Changes to a minibinder against a DUF302 domain-containing protein

The starting design was a helical minibinder of 67 residues, modelled against a DUF302 domain-containing protein from a Chloroflexota bacterium. All structures and binding outcomes here were predicted computationally, and none was measured.

Target: MFQVMLEFDEEWAVNDSHRVEGNFDCEIAVSPIIAKRRAGVYLAMHVTMMTLAGTPTLVVGERPVWRCPVYFNYLPLGEVGTLGTIEVDAQTGEAIPLTPEQISAMQERANAIATRLAPRAVAAV

Starting design: MDKEKAKKLLEELVQKAKKKHKEDAEDFEKLFKYFLNISPKADPEEFELLFLFVIKMFLEFLEDEED

Here is the predicted structure of the unmutated complex.
């Protein structure tokens, strides 16, 4: 199962009631399974092998992308905590490169989670 | 674990994945070589974790349908 999201510029307050209607037509040449695979390879090489790309959401705007949540993957617990997001171009299948700042932020979050889950040199008495 | 047997098993899986998903073959080879580059620095427990992660990735790639 996958979800579809429409992105548009939002200028209205949340408490206003508005009707949204529109048509769009775009070619989706890359399946969510392929997008997830491409994201996973990218994350393992550029962030950490302890990552997992989650279920992609098709994001339709100027160009369609598969947006995947990025989880820290700690084998005893599985998916633990969100590190950010990664996008794969839904027409070409190429992972959209993370900036160095995005990579560093994901690595810092991963280290913080890892420290909480496997914290301790326990001093035995 | 026998690191040389583990690396050989992974190499076999990588070659199969490259044949199944030809458009990903270069990226799969880069990921394999990346694992070979970082694994010597890992202690035995870290090596086992890294190996389990990368093996799981390639087993899943082999279960994916061809595009």
């Amino acid at each position: 199962m996958f979800q579809v999201m429409l992105e548009f510029d939002e200028e209205w307050a949340v408490n206003d009631s508005h009707r949204v209607e529109g048509n769009f037509d775009c070619e989706i040449a890359v399946s969510p399974i392929i997008a997830k695979r491409r994201a996973g390879v990218y994350l393992a090489m550029h962030v950490t092998m302890m990552t997992l790309a989650g279920t992609p959401t098709l994001v339709v705007g100027e160009r369609p992308v598969w947006r995947c949540p990025v989880y820290f993957n700690y084998l005893p617990l599985g998916e633990v905590g969100t590190l950010g997001t990664i996008e794969v171009d839904a027409q070409t299948g190429e992972a959209i490169p993370l900036t160095p700042e995005q990579i560093s932020a994901m690595q810092e979050r991963a280290n913080a989670i890892a420290t909480r889950l496997a914290p301790r040199a326990v001093a035995a008495v | 674990m026998d690191k040389e047997k583990a690396k050989k098993l992974l190499e076999e899986l990588v070659q199969k994945a490259k044949k199944k998903h030809k458009e990903d073959a270069e990226d799969f080879e880069k990921l394999f070589k990346y694992f070979l580059n970082i694994s010597p620095k890992a202690d035995p427990e870290e090596f086992e974790l890294l190996f389990l992660f990368v093996i799981k990735m390639f087993l899943e790639f082999l279960e994916d349908e061809e595009d």

The binder's second and third helices lay along a target helix bearing I33, R37, R38, V41, A44 and M45, and reached the target's loop residues M49, M50 and L75. Acidic binder side chains met the arginines, while mostly nonpolar ones covered the rest.

1. The first step combined K56N and D64E. Binder K56 had no steady target contact, while D64 lay against target I33 and formed a salt bridge with R37. On this prediction, the pair would make binding stronger, and it was carried forward. N56 grazed target L75, and E64 kept the aspartate's partners. The longer acid may have reached R37 more comfortably, but neither change was tested alone.

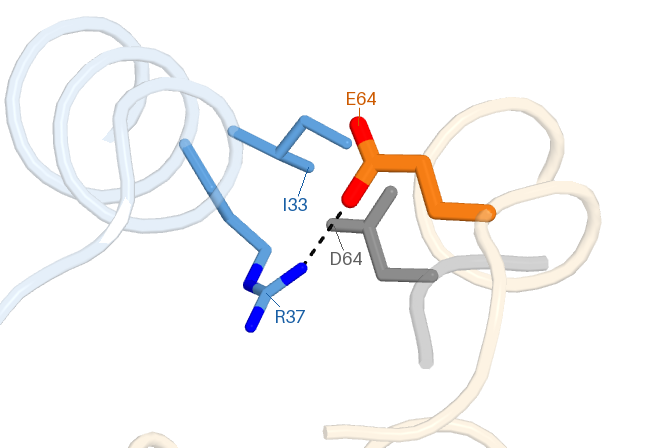
D64E beside target I33 and R37, with the old side chain gray, the new one orange and target residues blue, as in all close-ups. Throughout, dashed lines are the polar contacts of just the one model drawn; the text follows the consensus of the predictions, so the two can differ.

2. F61Y added a hydroxyl to a third-helix ring that rested against target R37 and V41. The predicted effect was to weaken binding, and the change was dropped. Y61 kept R37 but lost V41, and contacts shifted elsewhere, with binder D27 gaining target R38 and binder F28 losing R37. The hydroxyl probably suited this nonpolar spot poorly.

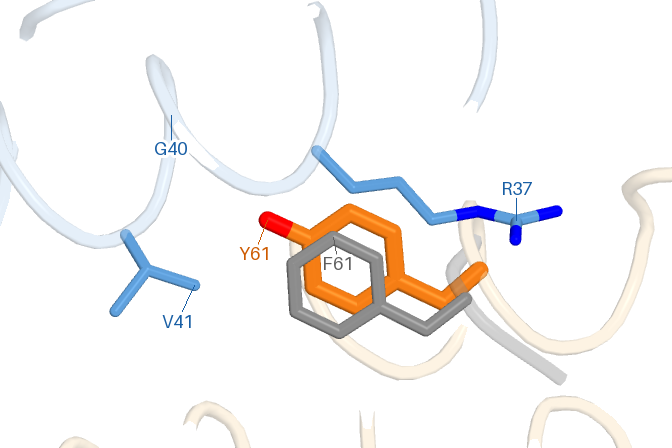
F61Y with target R37, G40 and V41.

3. D67L replaced the binder's last residue, which in the best design so far formed a salt bridge with target R37. With this change, the modelled complex seemed more loosely bound. L67 only brushed target S31, and binder M57 lost touch with target V41. Losing the charge pair was the likely cost, and D67 was retained.

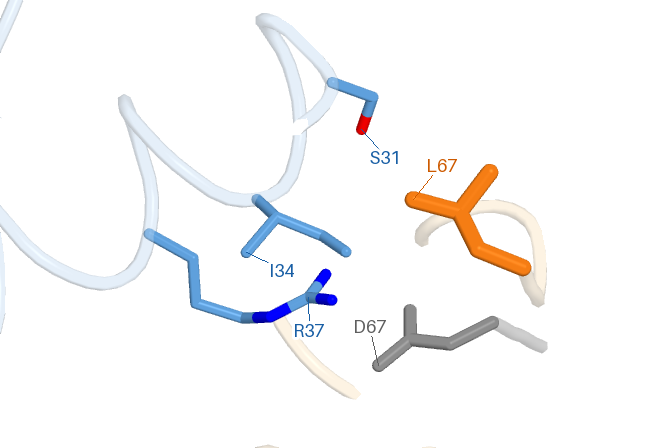
D67L with target S31, I34 and R37.

4. F61L put a branched side chain in place of the binder ring lying over target R37 and V41. The prediction was strongly unfavorable, and the variant could not be placed reliably on the target. Together with step 2, this suggested that the site needed a broad, flat and wholly nonpolar side chain.

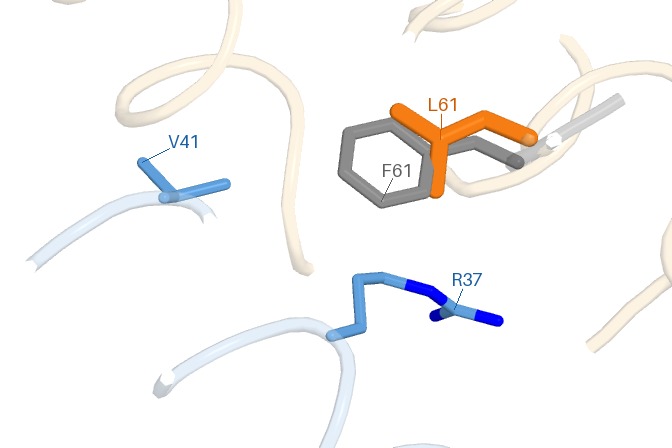
F61L with target R37 and V41.

5. L49Q made a third-helix position polar where leucine had touched target V122. On this prediction, the change would make binding stronger, and the variant became the best design so far. Q49 made only glancing contact with target L75. An amide may have suited the edge of the interface, although so light a contact did not explain the gain.

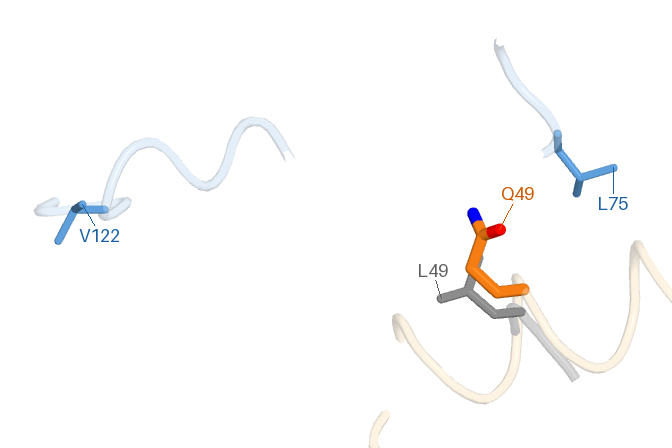
L49Q with target L75 and V122.

6. E23Y replaced a second-helix glutamate that formed a salt bridge with target R38. Its computed effect was to weaken binding greatly, leaving no dependable binding arrangement. Tyrosine is bulky and uncharged, so the loss of an acidic partner for R38 was a plausible cause.

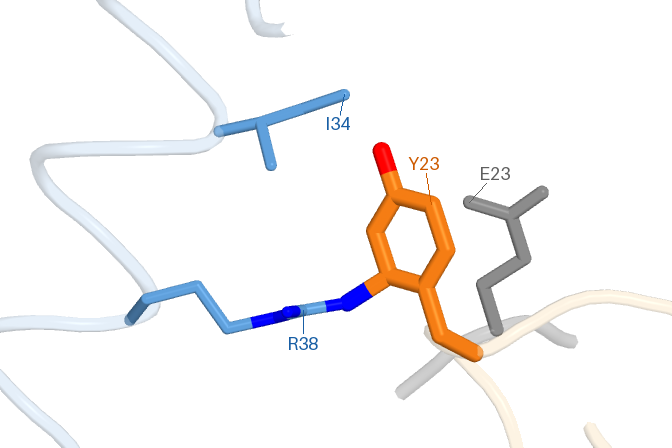
E23Y with target I34 and R38.

7. H21Y and Y34K were made together. Binder H21, in a loop, leaned on target R37, and Y34, in the second helix, covered target M45 and M49. With both changes, the predicted complex seemed far more loosely bound, and its geometry was uncertain. Lysine may have been a poor cover for the methionines, but the larger ring at position 21 could also have been responsible.

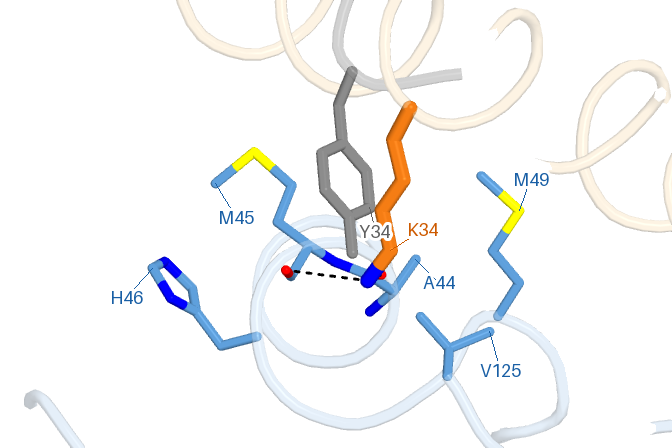
Y34K with target A44, M45, H46, M49 and V125.

8. K30F put an aromatic ring where a second-helix lysine lay along target M45. The change was predicted to be very unfavorable, and no trustworthy placement emerged. Phenylalanine often sits well against methionine, so the ring may have lacked room, or the lysine's charge may have mattered.

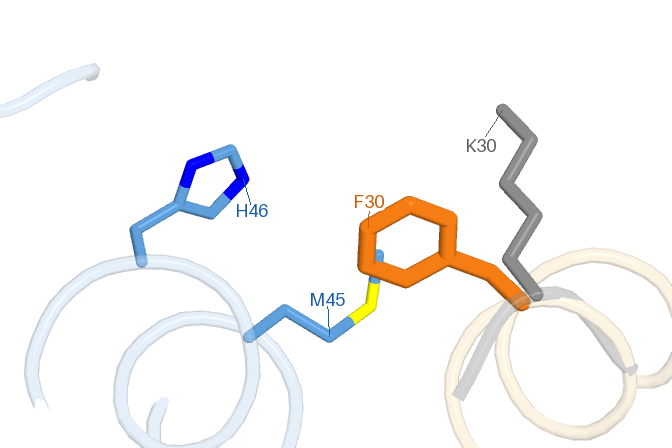
K30F, overlaid on the earlier design's pose, with target M45 and H46.

9. K30I tried a smaller, branched side chain in place of the same binder lysine beside target M45. On this prediction, it would make binding much weaker, again without a settled position on the target. Both replacements were nonpolar and less flexible than lysine, which suggested that the site favored a pliable chain with a charged tip able to reach water.

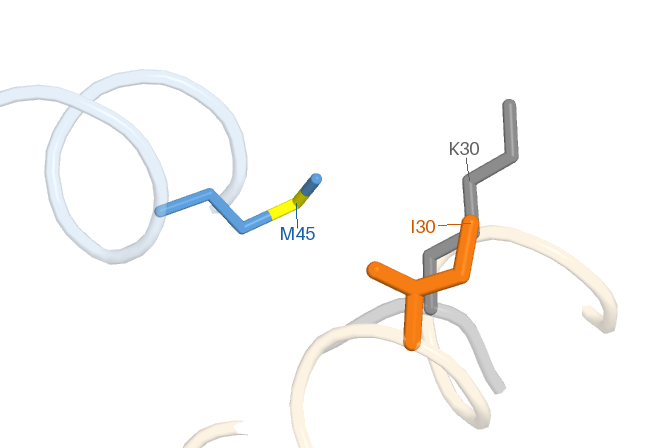
K30I with target M45.

10. E64Q removed the charge from the binder glutamate that touched target I33 and paired with R37. The modelled effect was to weaken binding, so E64 stayed. Q64 still met I33, but a hydrogen bond to R37 replaced the salt bridge, and binder M57 lost target A44. Because the two side chains are nearly the same shape, the result pointed to charge.

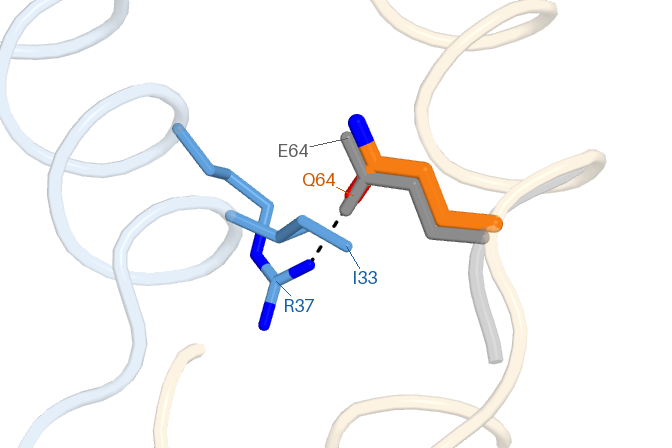
E64Q with target I33 and R37.

11. E45Q and M57Q both fell in the binder's third helix, where E45 had no lasting target contact and M57 sat against target A44. With the pair, the computed complex seemed far more loosely bound and had no well-defined arrangement. A polar amide on a nonpolar patch was the likelier cause, though the changes were not separated.

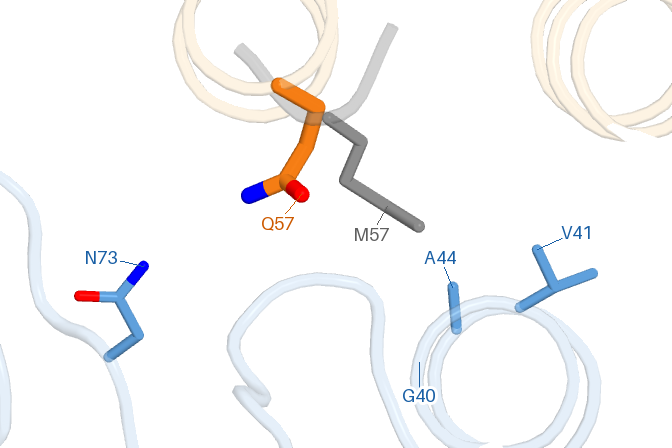
M57Q with target G40, V41, A44 and N73.

12. L31F and I38M altered the binder's second helix. L31 nestled against target V41 and M45, and I38 just reached target M49. The pair was predicted to be strongly unfavorable, and the binder's position became uncertain. Both changes kept nonpolar character, so shape was probably at fault, perhaps through crowding at position 31, but neither could be singled out.

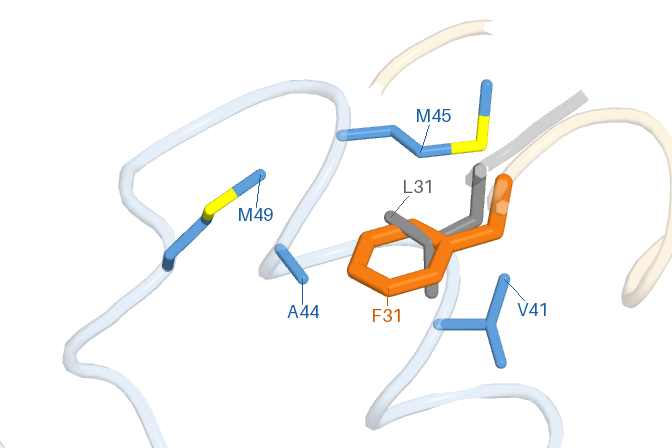
L31F with target V41, A44, M45 and M49.

13. F35M exchanged a second-helix ring that contacted target M49 for a flexible chain. On this prediction, it would make binding much weaker, and no reliable bound structure was obtained. The rigid ring may have been needed to support M49 or to hold the binder's helices together.

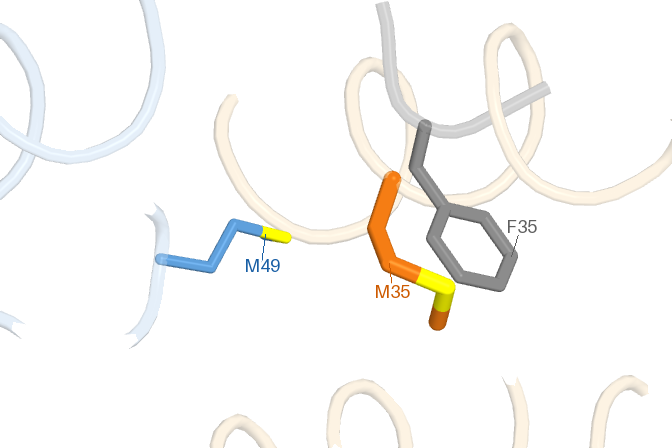
F35M with target M49.

14. Q49S shortened the binder glutamine that skimmed target L75. The expected effect was to weaken binding, and Q49 was kept. S49 had no persistent contact with the target. Since glutamine had outperformed both leucine and serine, the position appeared to favor length and polarity together.

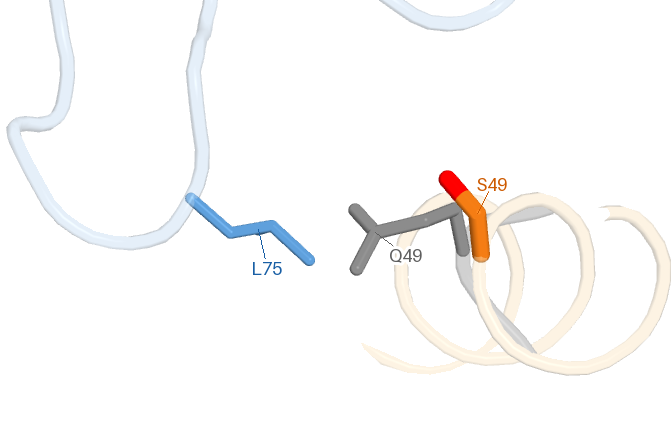
Q49S with target L75.

15. F53G removed a third-helix ring that lay among target M49, M50, N73 and L75. With this change, the predicted complex seemed more tightly bound, and the variant became the best design so far. G53 made only faint contact with target M49 and L75, but binder L31, I38 and Q49 gained contacts with target A44, M49 and M50, respectively. The ring may have propped the surfaces apart, so that closer seating outweighed glycine's usual cost in a helix.

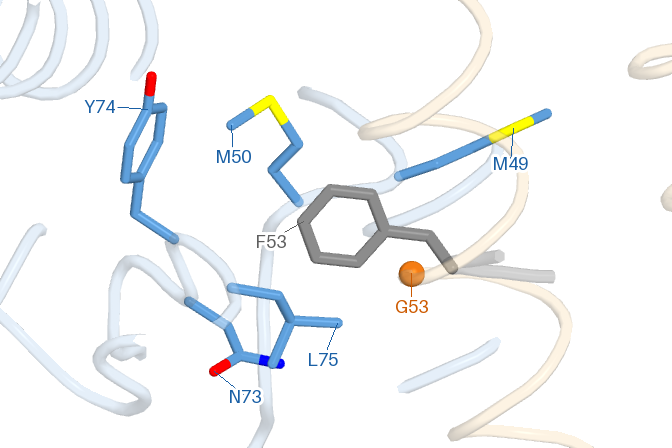
F53G with target M49, M50, N73, Y74 and L75.

16. D24S and E64R replaced two binder acids. D24 formed salt bridges with target R37 and R38, while E64 paired with R37 and touched I33. The prediction was highly unfavorable, with no credible placement on the target. Removing both acids and setting a positive charge near R37 probably disrupted the charge pairing, although each change's share was unknown.

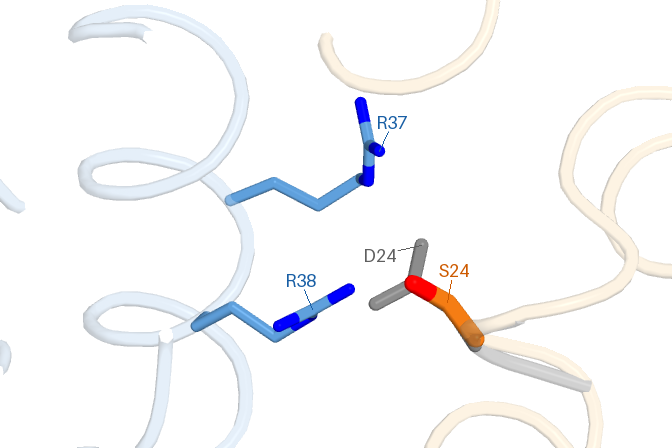
D24S, overlaid on the earlier design's pose, with target R37 and R38.

17. F28Y added a hydroxyl to a second-helix ring resting on target R37 and V41. On this prediction, binding would be about the same, and F28 was retained. Y28 kept V41 and hydrogen-bonded to R37, while binder D24 lost its close packing against that arginine. The gain and loss may have cancelled.

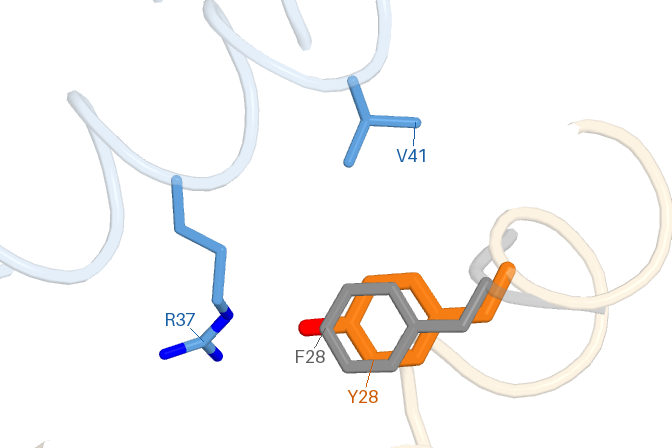
F28Y with target R37 and V41.

18. N56L replaced the third-helix asparagine that lightly touched target L75. Its predicted effect was to leave binding essentially as it was, so N56 stayed. L56 settled against L75, and binder V54 gained contact with target M49. The added nonpolar contact apparently counted for little here.

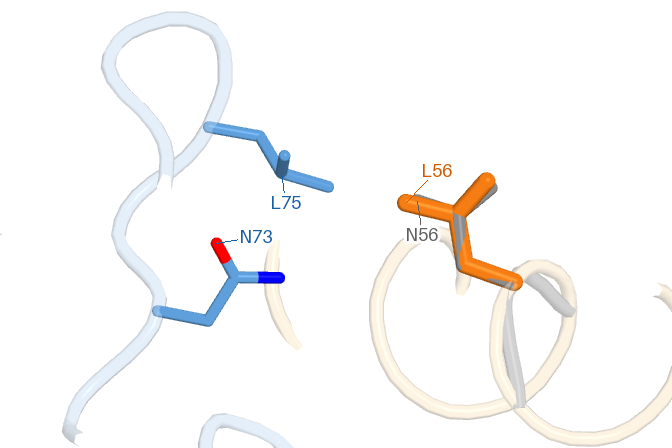
N56L with target N73 and L75.

The best design overall came from step 15 and carried L49Q, F53G, K56N and D64E. It was predicted to bind far better than the starting design, with a confidently modelled interface. In it, binder Q49 lay against target M50 and Y74 and hydrogen-bonded to the backbone of L75, while binder E60 formed a salt bridge with target K36.

Final design: MDKEKAKKLLEELVQKAKKKHKEDAEDFEKLFKYFLNISPKADPEEFEQLFLGVINMFLEFLEEEED

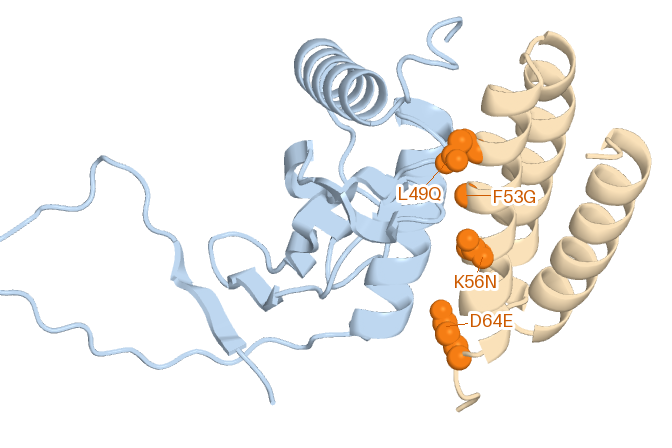
The whole final complex, with the target pale blue, the binder pale orange and side chains that differ from the start as orange spheres.

The predictions favored acidic binder residues around target R37 and R38, with single changes supporting E23, E64 and D67, and D24 bridging both arginines. Over target V41, A44, M45 and M49, they favored a closely fitted nonpolar surface, notably binder F61 and F35, accompanied by L31, Y34 and M57, which were changed only in pairs. Binder position 30 did best as lysine, and position 28 accepted phenylalanine or tyrosine. Near target M50 and L75, the preference was for a long polar side chain at binder position 49 and glycine rather than phenylalanine at 53, while 56 tolerated asparagine or leucine. The predictions argued against removing the acids, replacing the rings at 35 and 61, or making position 30 nonpolar.